Nanobody variants against the DNA sulfur modification protein DndE

Target, bacterial DndE: MIVKQIRLSQKAKERLSRLKSRTGINNWNVLCRWALCYSLKQGTIPANIEFGEESNLEMSWYTFTGENSEIYDSLMIAWCKKMGLETDSKTLAKYFRLNLERGISYLAGTKFITNIDDLLQLVMEG

Starting nanobody, numbered sequentially like the target: EVQLVESGGGVVQPGGSLRLSCAASGFSIKFLPMSWVRQAPGKGPEWVSSIDPNGDRTLYADSVKGRFTISRDNSKNTLYLQMNSLRPEDTALYYCARDGGDDELEDLLVSSQGTLVTVSS

Backbone model:
């Protein structure tokens, strides 16, 4: 378990609403999982930014992961190792949030996502 | 080191052509939609063109449609912009970037130096 609760910035919530409209995916947790994976795939370390105002959008770790909690734990550990980062709990939590926020920003901003098939092709390619 | 390095800019007369390149190192562009953005002197950034990861879909700003062609060679980890029929208003510093931003994508512009294109009589 990387974090007990996932809370997103107000900007991230607004971006998720845009992405929901484009793709028809109604569940925030599904969009967040795709966003995380997309950011991790980029091959760069997200900038250490301040997120601004927090939104009222939050979910538990298990709401986010479903039954695949251990897969996301392993994914974050493997990503941090690949990027030359430490894998202590503080570092894992920090880069989980940074990647989640960056992934939401990237997917919501791309001009090539107009439906669910476009999203799947972008995230799953490779 | 993650880097995007633009090249191919220069001084050209109106009606001329230039081919810009953007070489990526430290990461692969294969899975990323990519963009060209330009910034004219004294103005804010302007989106020019975007290309999806496979090169199958391209998008252009109205001001450059029919004159500019975006392309990529994923085996060389490189993005290109062919600029034809250049006009003085195309004078700008040209940057490559990942296409994924909304109004907060200015951090991509900070990660590269750009290449200067000057179109003058």
């Amino acid at each position: 378990m990387i974090v007990k609760q996932i809370r997103l910035s107000q900007k991230a919530k607004e971006r998720l609403s845009r992405l929901k409209s484009r793709t028809g995916i109604n569940n925030w947790n599904v969009l967040c999982r795709w966003a995380l994976c997309y950011s991790l795939k980029q091959g760069t370390i997200p900038a250490n930014i301040e997120f601004g105002e927090e939104s009222n959008l939050e979910m538990s770790w298990y709401t986010f992961t479903g039954e695949n909690s251990e897969i996301y734990d392993s994914l974050m550990i493997a990503w941090c190792k690949k990027m030359g980062l430490e894998t202590d709990s503080k570092t894992l939590a920090k880069y989980f949030r940074l990647n989640l926020e960056r992934g939401i920003s990237y997917l919501a901003g791309t001009k090539f996502i107009t439906n669910i098939d476009d999203l799947l092709q972008l995230v799953m390619e490779g | 080191e993650v880097q995007l390095v633009e090249s191919g800019g220069g001084v050209v007369q109106p009606g001329g052509s230039l081919r810009l390149s953007c070489a990526a190192s430290g990461f692969s562009i294969k899975f990323l939609p990519m963009s060209w953005v330009r910034q004219a002197p004294g103005k804010g950034p302007e989106w020019v063109s975007s290309i999806d990861p496979n090169g199958d879909r391209t998008l252009y700003a109205d001001s450059v449609k029919g004159r500019f062609t975006i392309s990529r060679d994923n085996s060389k980890n490189t993005l290109y912009l062919q600029m034809n029929s250049l006009r003085p208003e195309d004078t700008a510093l040209y940057y490559c970037a990942r296409d994924g931003g909304d109004d907060e994508l200015e951090d991509l512009l900070v990660s590269s130096q750009g290449t200067l294109v000057t179109v003058s009589s």

None of these nanobodies was made or assayed; all structures and binding effects are predictions.

Step 1. Ser50Thr, at the start of the binder's CDR2, was predicted to be deleterious. Ser50 had rested against target Phe112, whereas the threonine variant could not be placed reliably on the target. The site may have had little room for an extra methyl group. The starting nanobody remained the parent sequence.

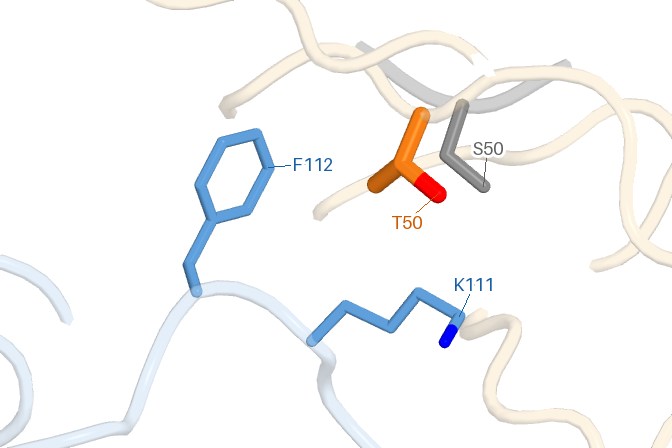
Ser50Thr, with the old side chain in gray, the new one in orange, and target Lys111 and Phe112 in blue. Each close-up shows one of several predicted models, with close polar atoms joined by dashes; a bond that most other predictions lack is treated as absent in the text.

Step 2. Gly100Val, in CDR3, gave a large predicted gain and was carried forward. Glycine had only grazed target Ser105 and Gly109, while Val100 formed a hydrogen bond from its backbone to target Lys111. Because the bond came from the main chain, the branched side chain may have helped by restricting a flexible loop to a suitable shape. The gain came despite the loss of a hydrogen bond between binder Asn54 and target Glu125.

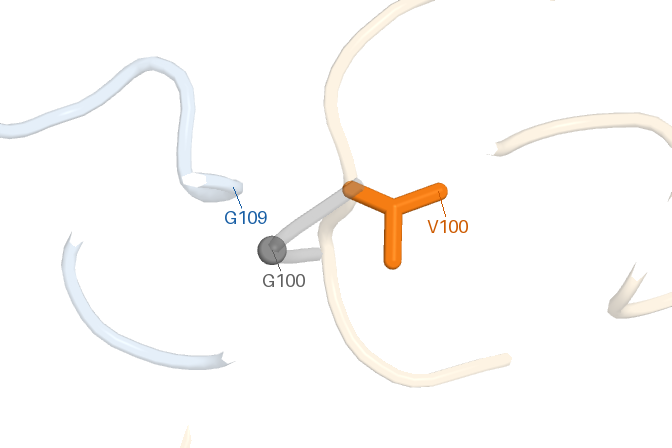
Gly100Val near target Gly109, with the old binder laid onto the new pose.

Step 3. With Leu32Val + Arg98Lys + Asp99Glu + Gly101Tyr, predicted binding was sharply reduced. In the parent sequence, Leu32 and Arg98 both touched target Tyr106, Asp99 hydrogen-bonded to target Thr110 and the Lys111 backbone, and Gly101 shared a backbone hydrogen bond with target Gly109. No dependable binding mode emerged for the variant. Even conservative replacements alter a side chain's reach, but the loss could not be assigned to any one change.

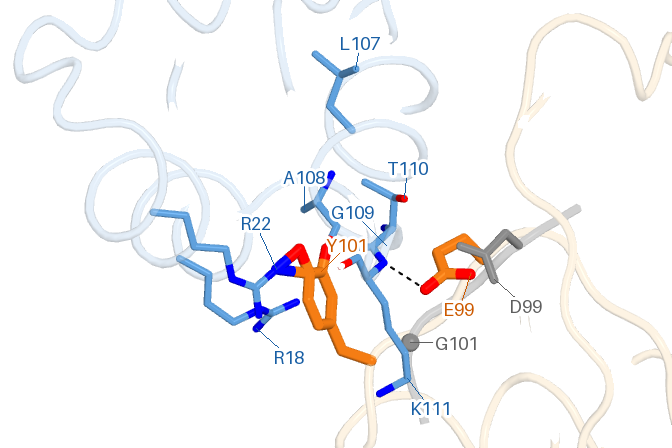
Asp99Glu and Gly101Tyr with target Arg18, Arg22 and the stretch from Leu107 to Lys111.

Step 4. Ser50Leu was predicted to be strongly deleterious. Replacing the small serine beside target Phe112 again left the complex uncertain. Leucine is larger than threonine and fared worse, which suggested a size limit at this position.

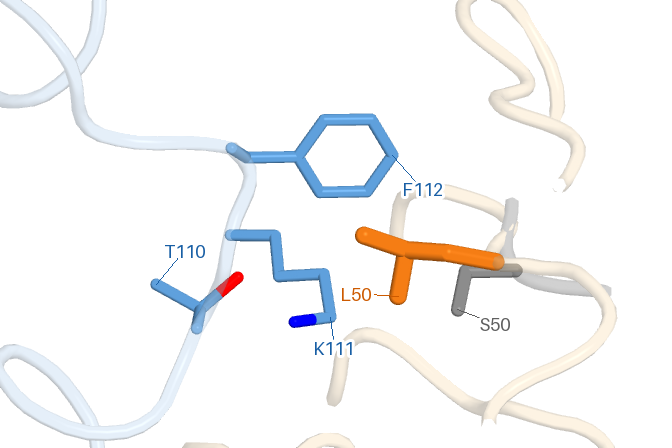
Ser50Leu beside target Thr110, Lys111 and Phe112.

Step 5. Ile51Phe, in CDR2, caused a large predicted loss. Ile51 had made only marginal contact with target Phe112, so direct contacts did not explain why the variant lacked a reliable placement. The isoleucine may have supported the shape of CDR2 from within the nanobody.

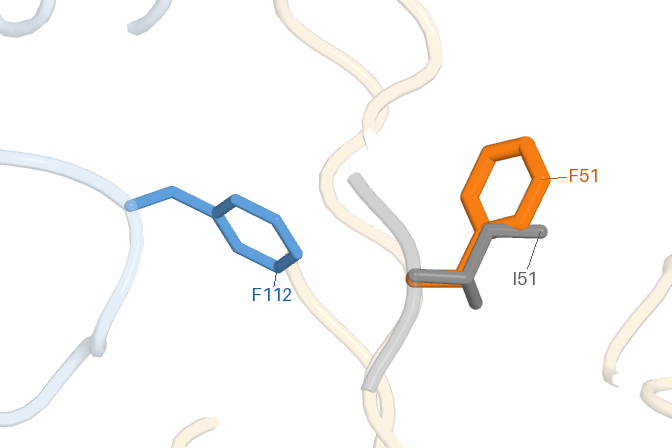
Ile51Phe near target Phe112, with the variant laid onto the parent's pose.

Step 6. After Ile51Trp, the modelled interface deteriorated severely. The glancing contact with target Phe112 gave way to a complex too uncertain to interpret. Both aromatic replacements were consistent with bulky rings disturbing the packing beneath CDR2.

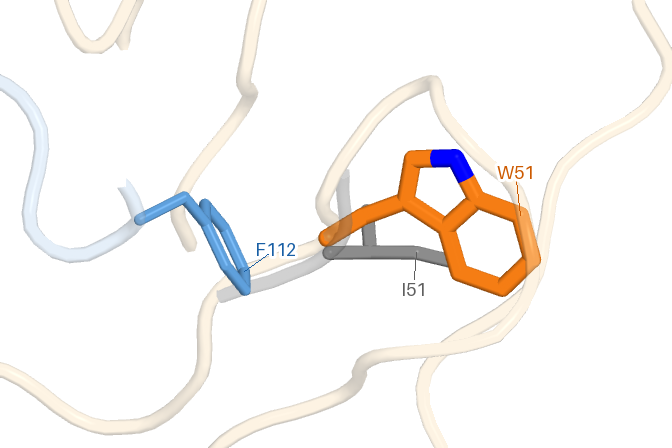
Ile51Trp and target Phe112, with the variant superimposed on the parent's pose.

Step 7. Arg98Leu, at the base of CDR3, reduced predicted binding. Leucine kept the contact with target Tyr106, but the backbone hydrogen bond from binder Val100 to target Lys111 disappeared. Arginine therefore seemed to help position the loop as well as cover the tyrosine.

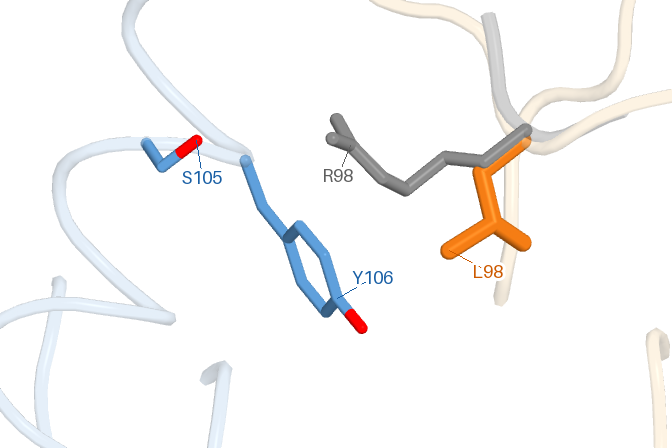
Arg98Leu beside target Ser105 and Tyr106.

Step 8. Phe31Val + Pro33Asn + Leu59Val + Gly101Asp was predicted to be highly deleterious. In the parent's CDR1, Phe31 had lain against target Lys41 and Gly126, and Pro33 against target Phe112 and Leu122. Binder Leu59 had covered target Lys111 and Phe112, and Gly101 had bonded to the target's Gly109 backbone. The variant had no trustworthy bound model. Reduced hydrophobic contact was a plausible cause, although the four changes were not separated.

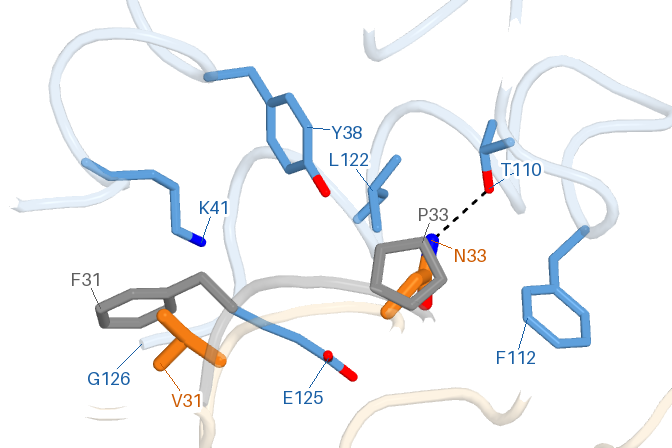
Phe31Val and Pro33Asn with target residues including Tyr38, Lys41, Phe112 and Leu122.

Step 9. Arg57Met, in CDR2, greatly reduced predicted binding. Arg57 had leaned on target Phe112, hydrogen-bonded to its backbone and formed a salt bridge with target Asp118. Methionine offers a long nonpolar chain but can replace neither polar interaction, which probably explained why the variant found no convincing position.

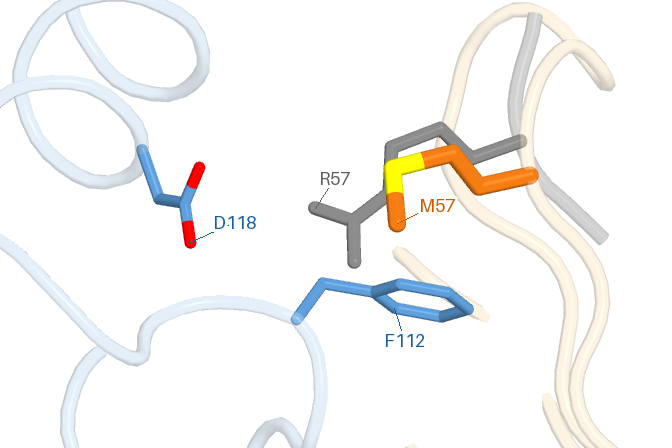
Arg57Met with target Phe112 and Asp118.

Step 10. Arg98Met produced a predicted loss. Like leucine, methionine stayed against target Tyr106 while binder Val100 lost its backbone bond to target Lys111. The repeated pattern suggested that nonpolar contact alone could not substitute for arginine's charged, hydrogen-bonding tip.

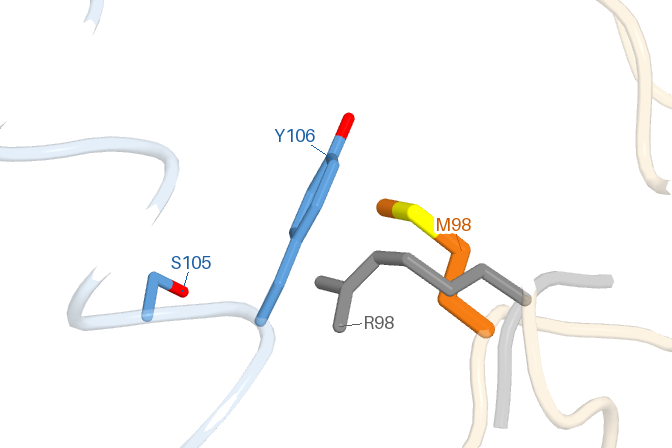
Arg98Met beside target Ser105 and Tyr106.

Step 11. With Leu32Ser + Ser50Tyr + Arg57Gly + Glu104Gly, the modelled interface deteriorated sharply. The changes removed the leucine that touched target Gln42 and Tyr106, put a large ring at the serine site beside target Phe112, and deleted the side chains that formed salt bridges with target Asp118 and Arg15. The new contacts could not be established. Earlier steps made positions 50 and 57 likely contributors, without clearing the other two.

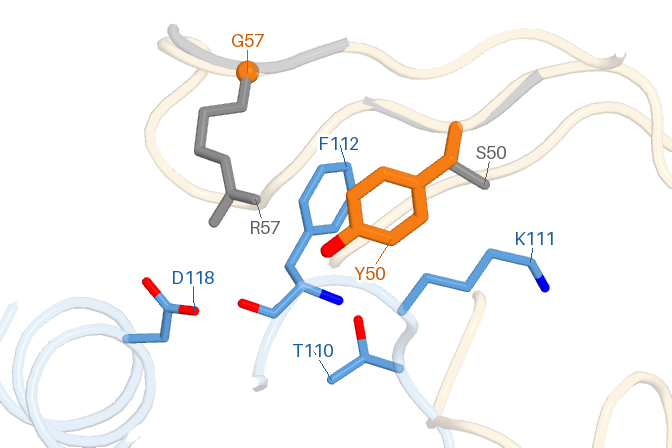
Ser50Tyr and Arg57Gly near target Thr110, Lys111, Phe112 and Asp118, with the variant laid onto the parent's pose.

Step 12. Phe27Lys, in CDR1, was predicted to be neutral and was not kept. Lysine lay against target Thr44 as phenylalanine had, suggesting that this contact did not require an aromatic ring.

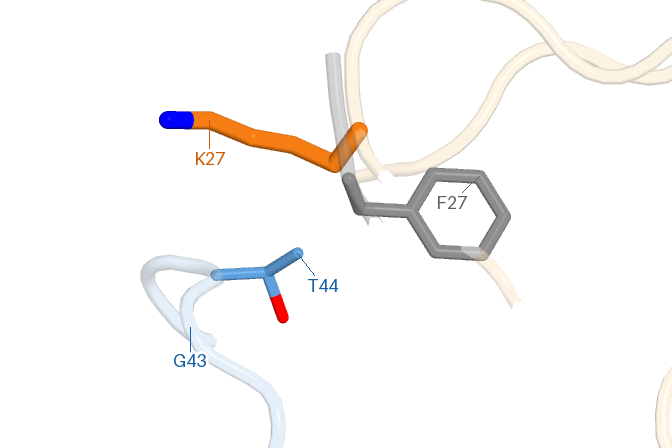
Phe27Lys beside target Gly43 and Thr44.

Step 13. Gly101Asp, in CDR3, improved predicted binding and entered the parent sequence. Aspartate preserved the backbone hydrogen bond with target Gly109, settled against that residue and added salt bridges to target Arg18 and Arg22. Pairing a carboxylate with this basic helical patch was the likely benefit. The same change had been present in step 8, so that loss probably arose from the accompanying changes or their combination.

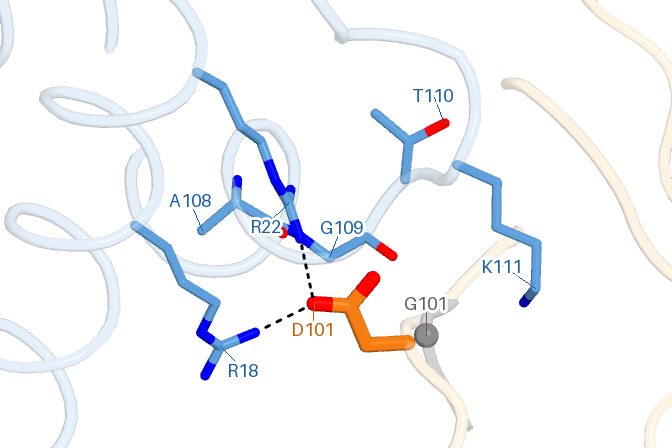
Gly101Asp with target Arg18, Arg22 and Ala108 through Lys111.

Step 14. Phe31Tyr + Asp52Asn + Asp56Ser + Asp101Tyr was predicted to be beneficial, and all four changes were carried forward. Tyr101 gave up both salt bridges but kept the backbone bond and spread across target Arg22, Gly109, Thr110 and Lys111. Binder Tyr31 retained the backbone hydrogen bond to target Tyr38 and the contact with Lys41, while losing touch with Gly126. In CDR2, Asn52 met target Phe112 as aspartate had, and position 56 made no lasting contact before or after. Broader packing at position 101 may have offset the lost charge pairs, but no single change could be credited.

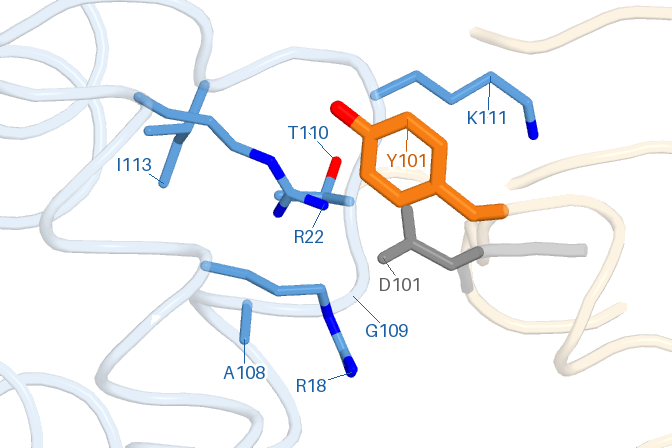
Asp101Tyr with target residues including Arg18, Arg22, Gly109, Thr110 and Lys111.

Step 15. Tyr101Gly led to a predicted loss. Glycine kept only the backbone bond with target Gly109. Binder Pro33 also lost contact with target Thr110, and binder Asp99 lost a salt bridge to target Lys111, although Tyr31 now reached target Gly126. The ring thus appeared to supply packing and steady neighbouring contacts. This step isolated tyrosine's advantage over glycine, but did not rank it against aspartate.

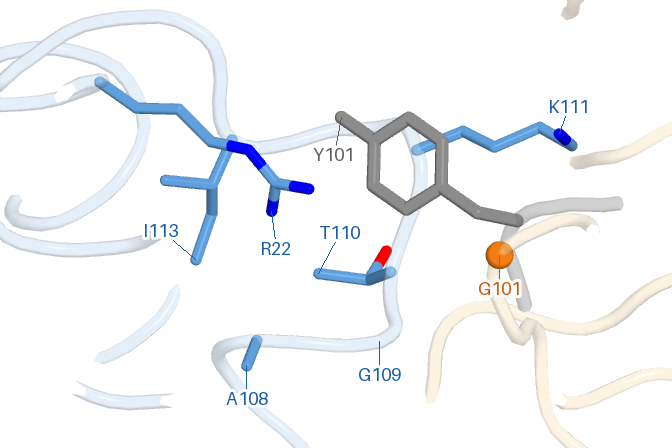
Tyr101Gly with target residues including Arg22, Gly109, Thr110 and Lys111.

Step 16. Following Gly26Asn + Arg98Gln + Asp99Gln + Val100Tyr, predicted binding was greatly reduced. Position 26 lost its faint contact with target Thr44, and Gln98 scarcely reached target Tyr106. Gln99 still bonded to target Thr110 but lost all of aspartate's interactions with Lys111, while the Tyr100 backbone bonded to target Gly109 instead of Lys111. Binder Pro33 came away from target Thr110, and Tyr101 from both Thr110 and Lys111. A new contact between binder Pro53 and target Glu125 did not compensate. Together, the changes seemed to loosen CDR3's hold around target Lys111.

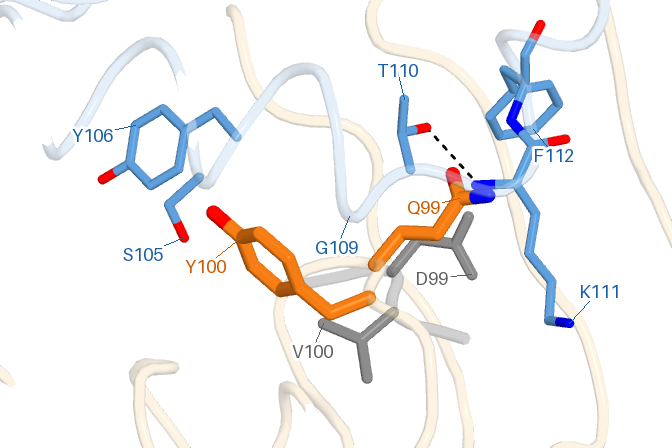
Asp99Gln and Val100Tyr with target Ser105, Tyr106 and Gly109 through Phe112.

The variant from step 14 ranked highest overall. It differed from the start by Phe31Tyr + Asp52Asn + Asp56Ser + Gly100Val + Gly101Tyr, and had a confidently modelled interface and greatly improved predicted binding.

Final nanobody: EVQLVESGGGVVQPGGSLRLSCAASGFSIKYLPMSWVRQAPGKGPEWVSSINPNGSRTLYADSVKGRFTISRDNSKNTLYLQMNSLRPEDTALYYCARDVYDDELEDLLVSSQGTLVTVSS

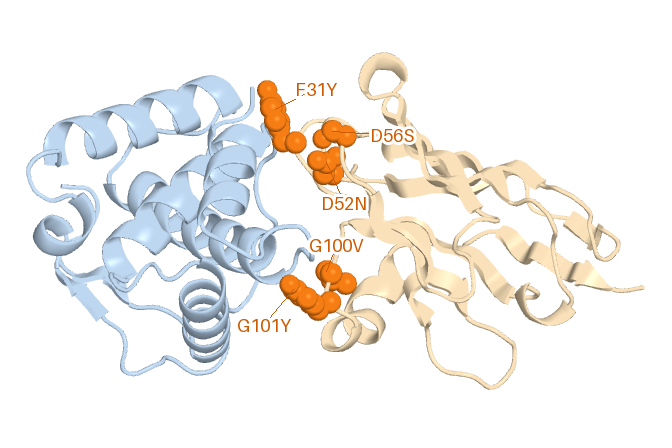
The final complex, with DndE in pale blue, the nanobody in pale orange and side chains that differ from the start as orange spheres.

Overall, the predictions favored a binder that surrounded the target segment from Gly109 to Phe112. Binder Pro33, Ser50, Asn52, Arg57 and Leu59 gathered around target Phe112, while Trp47 and Leu59 lay against target Lys111. Here the preference was for a small serine at position 50, isoleucine behind it at 51, and arginine at 57 to engage both the target backbone and Asp118.

In CDR3, the models favored arginine at 98, valine over glycine at 100, and a side chain at 101 that reached target Arg22, either aspartate through charge or tyrosine through packing. Binder Asp99 and Glu104 supplied acidic partners for target Lys111 and for Arg15 and Arg18, respectively, though neither was changed alone. Binder position 27 tolerated lysine. The predictions argued against extra bulk at 50, aromatic rings at 51, nonpolar replacements for either interface arginine, and combinations that pulled CDR3 away from target Lys111.